Nanobody design against a bacterial cupin

The binder covers a patch of strands and neighbouring loops on a cupin from Pseudomonadota, a surface that mixes exposed tyrosines with charged and nonpolar side chains. All structures here are models, and every effect on binding is predicted from those models rather than measured.

Target sequence: MARKGKDKKPERKVKPTAAIRPAATVIWDEPPAHYGGAFSKLLVRPESCGSKSIDYRISVYQPRAYVAPHKHRIQEQVYHVLEGEGLMELEGKRTVVRKDDVIFIPPGTEHALYNTGMTDIKFVVVTSPADE

Starting nanobody sequence: QVQLQESGGGLVQPGGSLRLSCAASGSISDMMSLGWYRQDPGKGRELVALIFGDLPGSYAGSVKGRFTISRDNAKNTVYLEMSSLKPEDTAVYYCNAMRRLRDGRSRDFWGQGTQVTVSS

The two are predicted to dock like this:
Amino acid sequence: MARKGKDKKPERKVKPTAAIRPAATVIWDEPPAHYGGAFSKLLVRPESCGSKSIDYRISVYQPRAYVAPHKHRIQEQVYHVLEGEGLMELEGKRTVVRKDDVIFIPPGTEHALYNTGMTDIKFVVVTSPADE
Amino acid sequence: QVQLQESGGGLVQPGGSLRLSCAASGSISDMMSLGWYRQDPGKGRELVALIFGDLPGSYAGSVKGRFTISRDNAKNTVYLEMSSLKPEDTAVYYCNAMRRLRDGRSRDFWGQGTQVTVSS
């Protein structure tokens, strides 16, 4: 079940604990500024495994879904496309991304991702620091 | 506030052709995407053809090579050319347009649907 992020209550951080997490047990969430069926499983975070610096999530965007243009003040991100294709926008420049493309997004870089294909795009998002 | 109205559906024999039209009450040139969906009774809507921005049309595997989506911005009309039609193409076909709002959210506009029936 997907949940929109605008009405979430703050979750408290937990003690860092080594864990093996089956992704199937984690619910789909719809983060802020994500539209059209752009969902994520929030797998490793300060609130789940007690990570200090890492947010690791799996994202799936349905056809036409997207994250709107935005940027992060101090966070860097890596996207790694696992399935499907989409249009990656970096500072306004658009490039098609496909399976096994890796995208590094430094702090302050405006970016967006659109699923312009007919099937889901699935990708990993790693973000550090975990909070901003 | 854009209204969409499909036309061009009907009864056709296997192997036949149809052209669906989707007339919009306003400009389609600024839409983030334009598409055609279809729906069998008791099932969800299936995306069959899509124009996203200025990109070439994209198609579901089941219709690739047989269907062509196009647009005429001057007439505010979206088309679906269907050829080599098969019984499994029988469905209600819906036109869709999606606009990105100023705040980044999207809004979908849907037509009422037009029936396509492929039967001998």

Numbering runs sequentially along each chain, without an antibody scheme. At the start, target Arg64 is surrounded by the binder's Tyr37, Leu50, Asn96, Met98 and Asp108. The binder's CDR3 loop runs along target Tyr66, while CDR2 covers target Tyr114, Thr116 and Met118. Each round makes replacements in the current lead, initially this starting nanobody.

1. The replacements are serine 33 to asparagine in CDR1 and, in CDR3, glycine 104 to glutamate, arginine 105 to lysine and serine 106 to threonine. Ser33 grazes target Arg64, Arg105 rests on target Tyr35, and Gly104 and Ser106 make backbone hydrogen bonds to target Tyr66. Computed binding goes down sharply. No reliable pose emerges, so the cause cannot be traced.

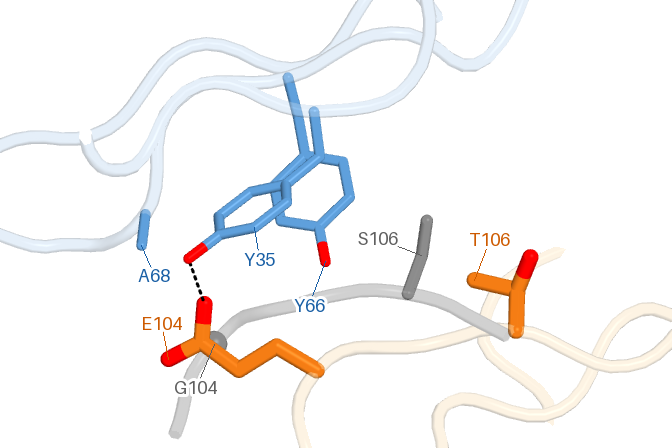
Glycine 104 to glutamate and serine 106 to threonine near target Tyr35, Tyr66 and Ala68, with old side chains gray, new ones orange and target residues blue. The close-ups each come from a single predicted structure, whose polar contacts are dashed; the description keeps to bonds found in a majority of the models.

2. This round changes methionine 32 to leucine, methionine 98 to glutamine, arginine 100 to leucine and arginine 105 to glutamate. On the target, Met32 and Arg100 both touch Tyr66 and Tyr114, Met98 touches Arg64, and Arg105 touches Tyr35. Predicted affinity is about the same, and the lead stays. Leu100 gives up a hydrogen bond to target Tyr114 but removes a positive charge near target Arg94, so losses and gains may cancel. Glu105 still lies against target Tyr35 despite its reversed charge.

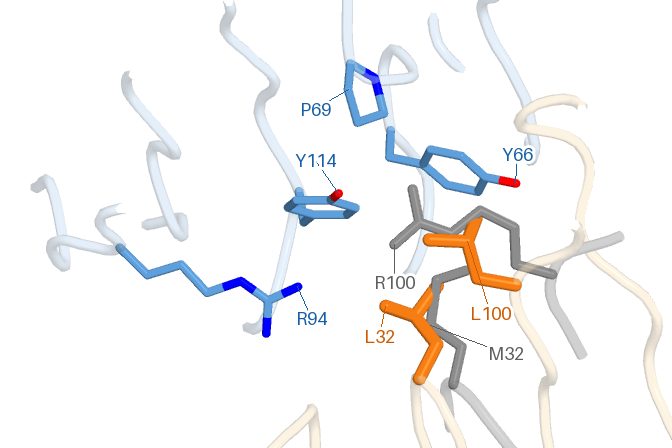
Arginine 100 to leucine and methionine 32 to leucine among target Tyr66, Pro69, Arg94 and Tyr114.

3. Next come methionine 32 to histidine, phenylalanine 52 to leucine, tyrosine 59 to leucine and glycine 104 to tyrosine. Met32 and Phe52 share target Tyr114, Tyr59 brushes target Met118, and Gly104 bonds to target Tyr66. The set is expected to reduce affinity greatly. The complex cannot be modelled with confidence, and no single replacement can be blamed.

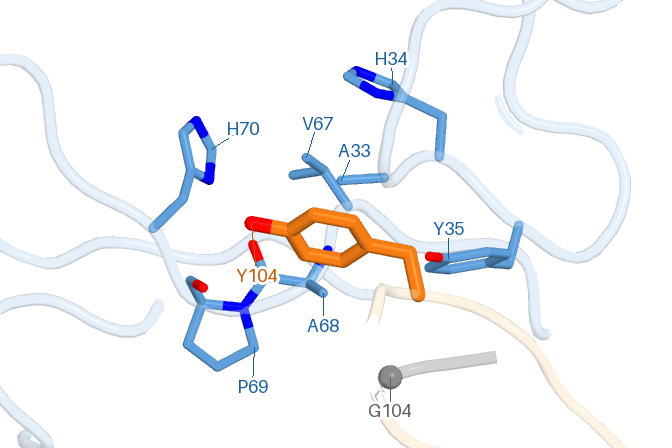
Glycine 104 to tyrosine, overlaid on the lead's pose near target Tyr35, Ala68 and Pro69.

4. Serine 106 to alanine removes the hydroxyl from a residue that lies against target Tyr66 and bonds to it through the backbone. Computed binding is essentially unchanged, and the serine stays. Alanine preserves both contacts, suggesting that the hydroxyl adds little.

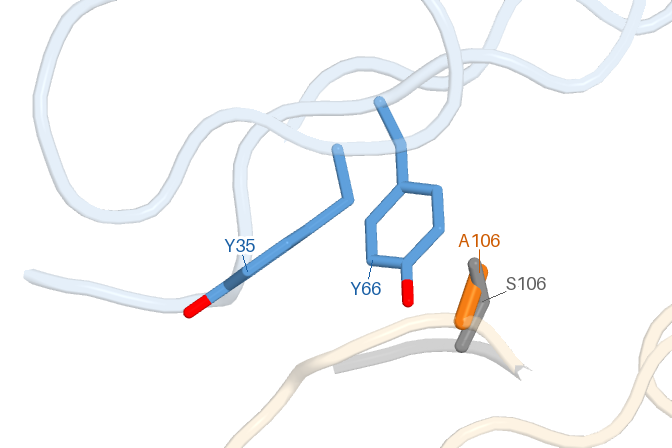
Serine 106 to alanine beside target Tyr35 and Tyr66.

5. This round combines phenylalanine 52 to tryptophan, arginine 100 to phenylalanine, arginine 105 to lysine and serine 106 to glycine. Phe52 covers target Tyr114 and Thr116, while the other three line target Tyr66 and Tyr35. Predicted affinity is lower. Trp52 reaches target Arg64, but binder Asn96 loses its hydrogen bond there, and binder Met32 leaves target Tyr66 and Tyr114. The larger ring may displace its neighbours, though Gly106 also gives up packing on target Tyr66.

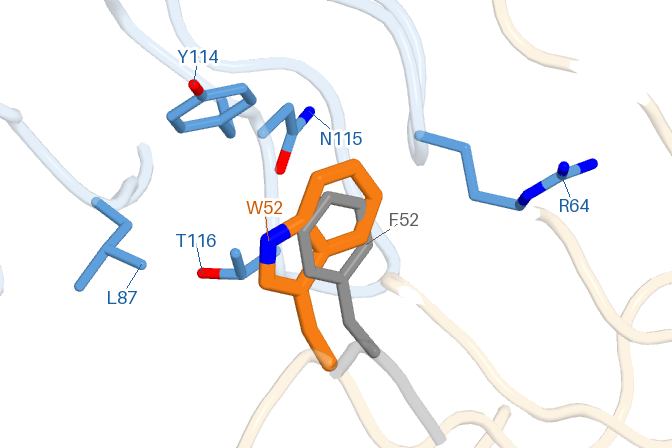
Phenylalanine 52 to tryptophan among target Arg64, Leu87, Tyr114 and Thr116.

6. Glycine 104 to phenylalanine adds a ring where the binder offers only a backbone hydrogen bond to target Tyr66. Computed binding goes up, and this design becomes the current lead. The bond survives, and the ring settles on target Ala68 and Pro69. Covering these small nonpolar loop residues probably supplies the gain.

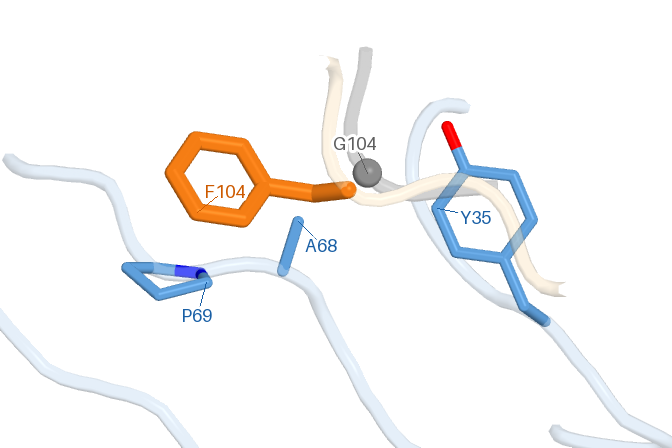
Glycine 104 to phenylalanine with target Tyr35, Ala68 and Pro69.

7. The replacements are serine 33 to alanine, at the edge of target Arg64, and serine 58 to lysine, where CDR2 touches target Met118. The pair is expected to enhance affinity, and both carry forward. Ala33 packs against target Arg64. Lys58 keeps the Met118 contact while adding a salt bridge to target Glu85 and a hydrogen bond to the backbone of target Thr116. Lysine's reach and charge suit this spot, although neither replacement is tested alone.

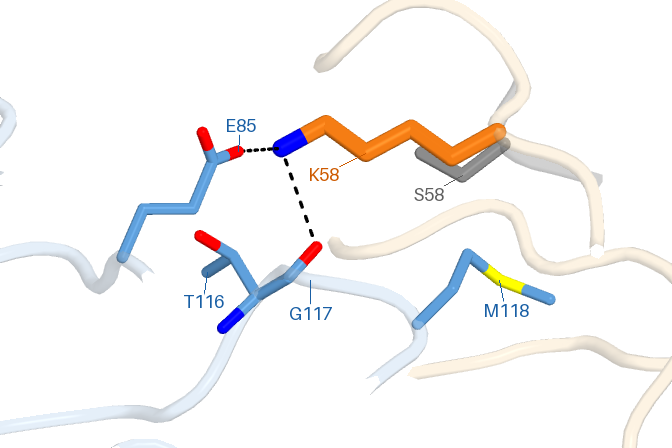
Serine 58 to lysine with target Glu85, Thr116, Gly117 and Met118.

8. Arginine 100 to phenylalanine accompanies phenylalanine 104 to glycine. Arg100 contacts target Tyr66 and Tyr114, and Phe104 covers target Ala68 and Pro69. Predicted affinity holds roughly level, so the lead stands. Phe100 packs against both tyrosines, although binder Met32 slips off them. Since the helpful ring at 104 is gone, the new ring at 100 may be compensating.

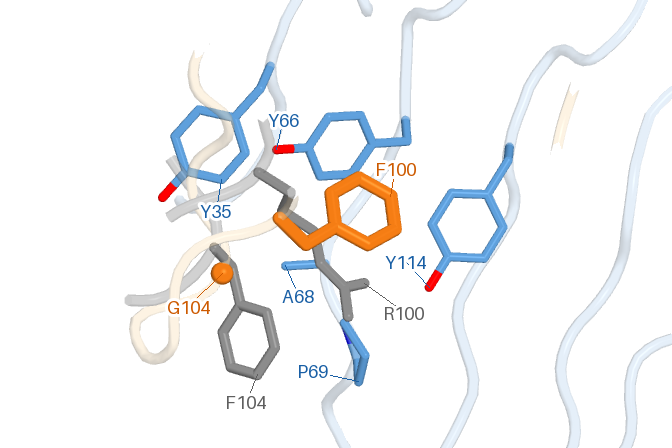
Phenylalanine 104 to glycine and arginine 100 to phenylalanine near target Tyr66, Ala68, Pro69 and Tyr114.

9. Alanine 33 to glutamine lengthens a side chain that sits against target Arg64. Computed binding goes down steeply. Gln33 gains a hydrogen bond to that arginine, but the binder's Leu47, Leu50 and Leu55 lose contact with target Pro63, Met118 and Thr116, respectively. The extra bulk probably shifts the interface, costing more than the bond returns.

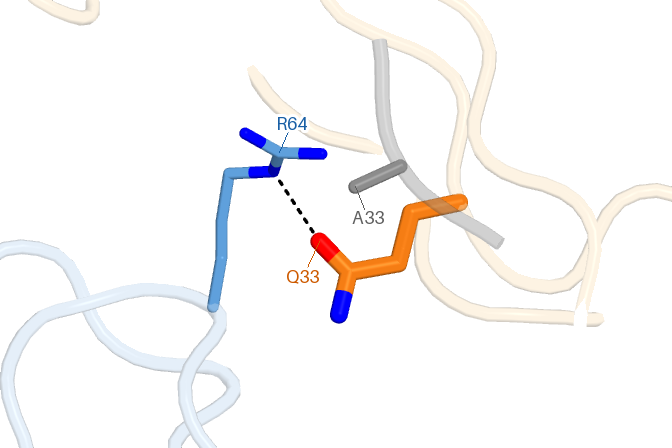
Alanine 33 to glutamine beside target Arg64.

10. CDR3 receives arginine 100 to threonine, aspartate 103 to glutamine, phenylalanine 104 to glutamine and serine 106 to arginine. Asp103 skims target Tyr35, and the other three all engage target Tyr66. Predicted affinity is much lower. Both backbone bonds to Tyr66 disappear, and Thr100 hardly reaches it. Arg106 bonds to the backbone of target Gly36 but sits near target Arg64, where like charges probably repel.

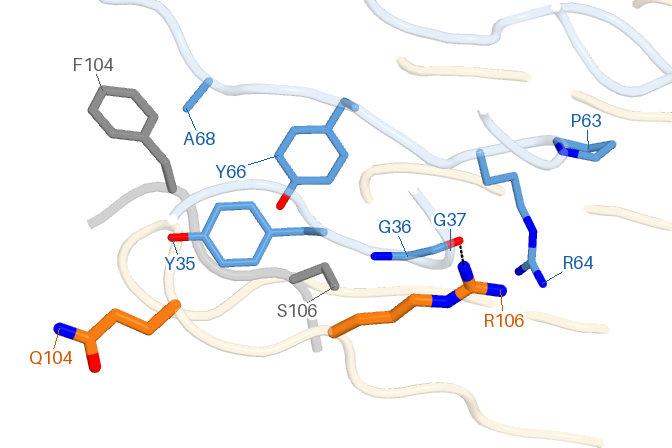
Serine 106 to arginine and phenylalanine 104 to glutamine near target Tyr35, Gly36, Arg64 and Tyr66.

11. Phenylalanine 104 to leucine and serine 106 to asparagine alter both residues whose backbones bond to target Tyr66. Together they are expected to reduce affinity markedly. Leu104 moves to target Tyr35, Asn106 makes no lasting contact, and binder Arg100 also leaves target Tyr66. The loop seems to have lost its alignment along that strand.

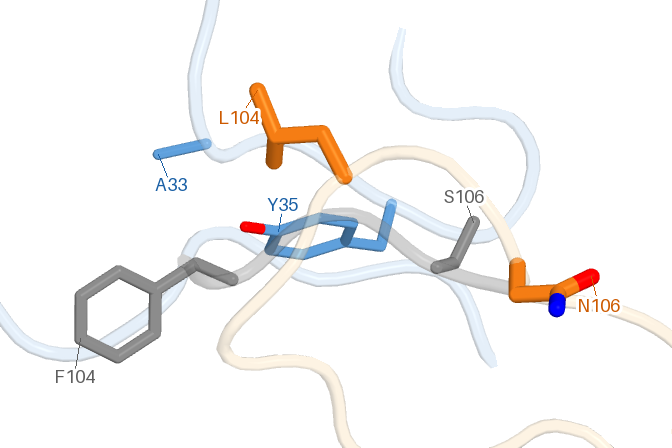
Phenylalanine 104 to leucine and serine 106 to asparagine near target Ala33 and Tyr35, with the lead overlaid on the variant's pose.

12. In CDR2, the replacements are leucine 50 to glutamine and tyrosine 59 to phenylalanine. Leu50 spans target Arg64 and Met118, while Tyr59 only brushes the latter. Computed binding goes far down, with no dependable pose. Putting a polar amide in place of a well-packed leucine is a plausible cause, but it is not isolated.

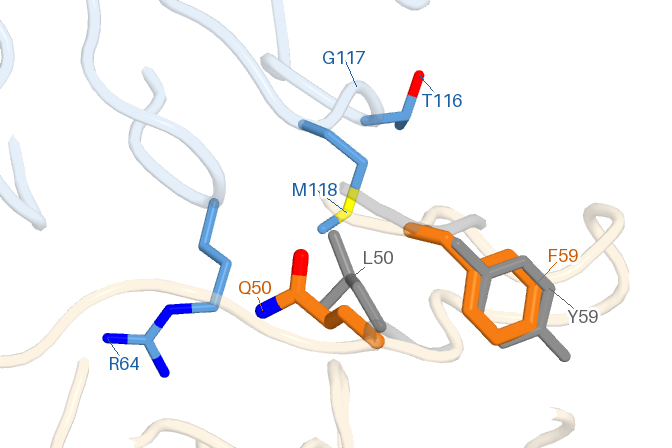
Leucine 50 to glutamine and tyrosine 59 to phenylalanine, overlaid on the lead's pose near target Arg64, Thr116 and Met118.

13. Phenylalanine 104 to isoleucine replaces the ring on target Ala68 and Pro69 with a branched aliphatic group. Predicted affinity is far lower. Ile104 only grazes target Lys4 and Tyr35, and the backbone bonds from binder positions 104 and 106 to target Tyr66 vanish. Glycine holds those bonds without any side chain, so the likely problem is that branching near the backbone distorts the loop.

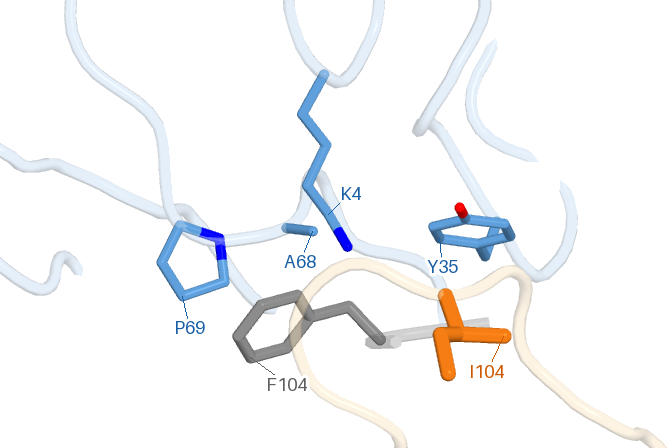
Phenylalanine 104 to isoleucine with target Lys4, Tyr35, Ala68 and Pro69.

14. This round tries leucine 50 to valine, methionine 98 to glutamine, arginine 100 to lysine and serine 106 to methionine. The first two old residues flank target Arg64, and the others lie on target Tyr66. The combination is expected to reduce affinity severely. Both contact regions are altered at once, and without a credible pose their contributions cannot be separated.

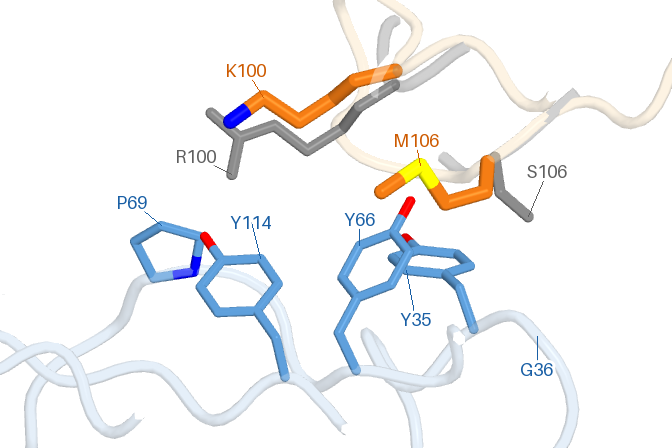
Arginine 100 to lysine and serine 106 to methionine, overlaid on the lead's pose near target Tyr35, Tyr66 and Tyr114.

15. The replacements are leucine 50 to isoleucine, phenylalanine 52 to leucine, tyrosine 59 to glutamine and arginine 100 to serine. Leu50 and Tyr59 meet target Met118, while Phe52 and Arg100 meet target Tyr114. Computed binding goes down heavily, and the pose is uncertain. Smaller side chains at 52 and 100 may leave Tyr114 poorly covered, but no contacts are available to confirm this.

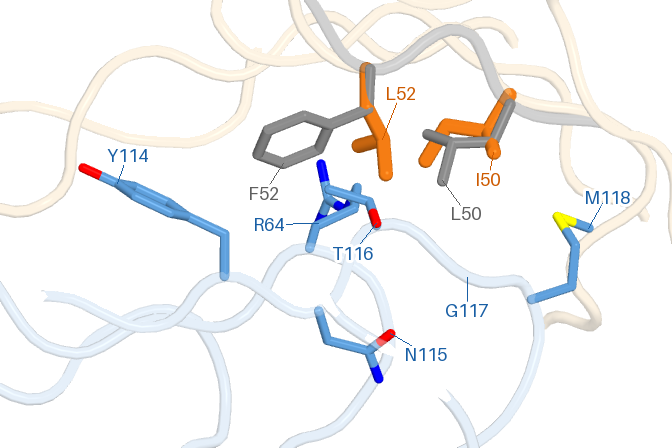
Phenylalanine 52 to leucine and leucine 50 to isoleucine, overlaid on the lead's pose near target Arg64, Tyr114, Thr116 and Met118.

16. Arginine 100 to lysine, phenylalanine 104 to methionine, arginine 105 to threonine and serine 106 to alanine all fall in CDR3. The old residues touch target Tyr35, Tyr66, Ala68, Pro69 and Tyr114. Predicted affinity is lower. Each new residue keeps its predecessor's contacts, so these do not explain the decline.

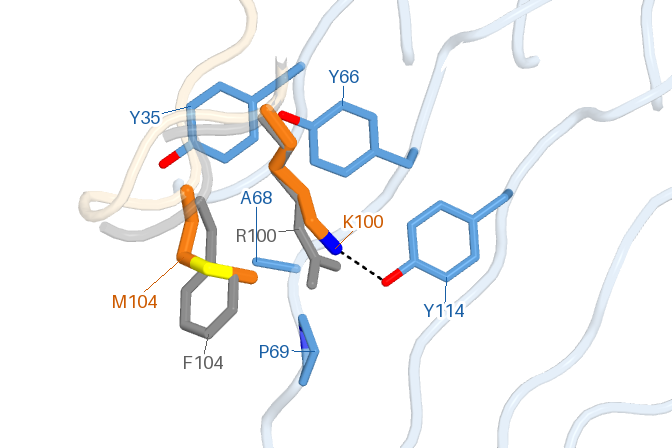
Phenylalanine 104 to methionine and arginine 100 to lysine near target Tyr66, Ala68, Pro69 and Tyr114.

17. Serine 106 to alanine, against target Tyr66, is now tried in the lead carrying Ala33, Lys58 and Phe104. Computed binding hardly moves, and the lead is retained. The backbone bond and packing persist, again suggesting that either small side chain serves.

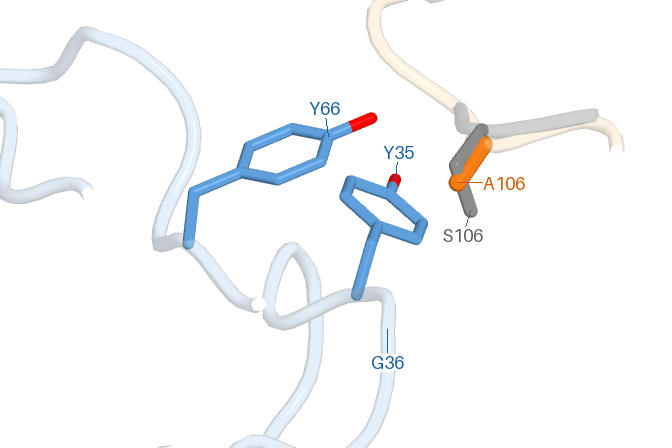
Serine 106 to alanine with target Tyr35, Gly36 and Tyr66.

18. Glycine 53 to phenylalanine and tyrosine 59 to serine join arginine 100 to phenylalanine and phenylalanine 104 to glycine. Gly53 has no stable contact, and Tyr59 skims target Met118. Arg100 touches target Tyr66 and Tyr114, and Phe104 covers target Ala68 and Pro69. Predicted affinity is higher, and all four replacements enter the lead. Phe53 packs against target Leu87, Arg94 and Tyr114, while Phe100 spans target Tyr66, Pro69 and Tyr114. The CDR3 pair alone is neutral in round 8 and Ser59 makes little contact, so Phe53 is the likeliest contributor, though it is never isolated.

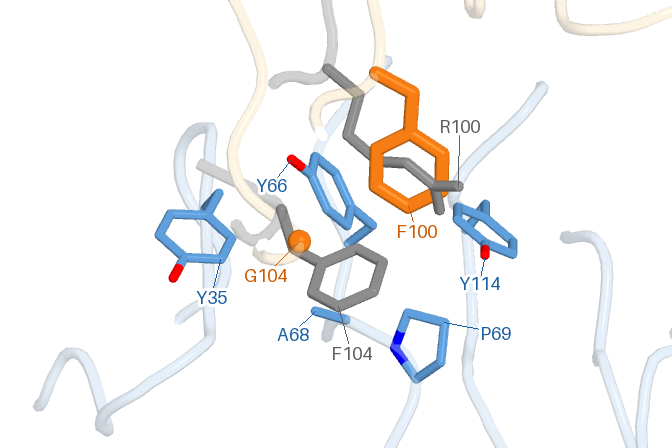
Arginine 100 to phenylalanine and phenylalanine 104 to glycine among target Tyr35, Tyr66, Ala68, Pro69 and Tyr114.

The round 18 design is the best overall, with a confidently modelled interface and predicted affinity far higher than at the start. It carries Ala33, Phe53, Lys58, Ser59 and Phe100, with position 104 back to glycine.

Final nanobody sequence: QVQLQESGGGLVQPGGSLRLSCAASGSISDMMALGWYRQDPGKGRELVALIFFDLPGKSAGSVKGRFTISRDNAKNTVYLEMSSLKPEDTAVYYCNAMRFLRDGRSRDFWGQGTQVTVSS

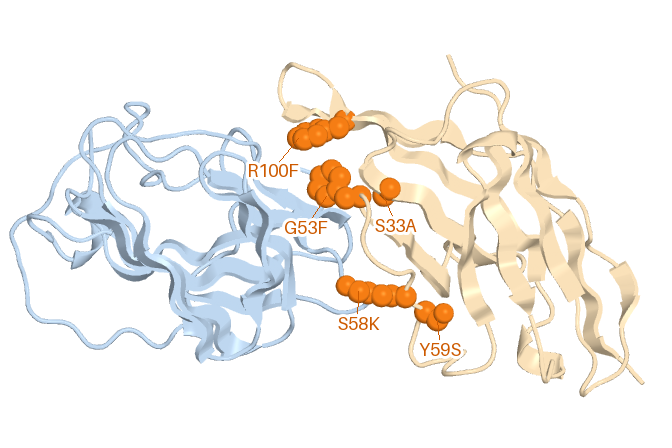
The final complex, with the target pale blue, the binder pale orange and side chains that differ from the start as orange spheres.

The predictions favor a binder that holds target Arg64 with hydrogen bonds from Tyr37 and Asn96, a salt bridge from Asp108, and packing from Leu50 and Met98. They also favor backbone bonds from binder positions 104 and 106 to target Tyr66, with glycine or phenylalanine at 104 and serine or alanine at 106. Binder phenylalanines at 52, 53 and 100 suit the surface around target Tyr114, and a lysine at 58 reaches target Glu85.

The models argue against bulk at binder position 33 and isoleucine at 104. More tentatively, because these replacements come only in combinations, they discourage larger residues at 106 and replacing Leu50 or Phe52.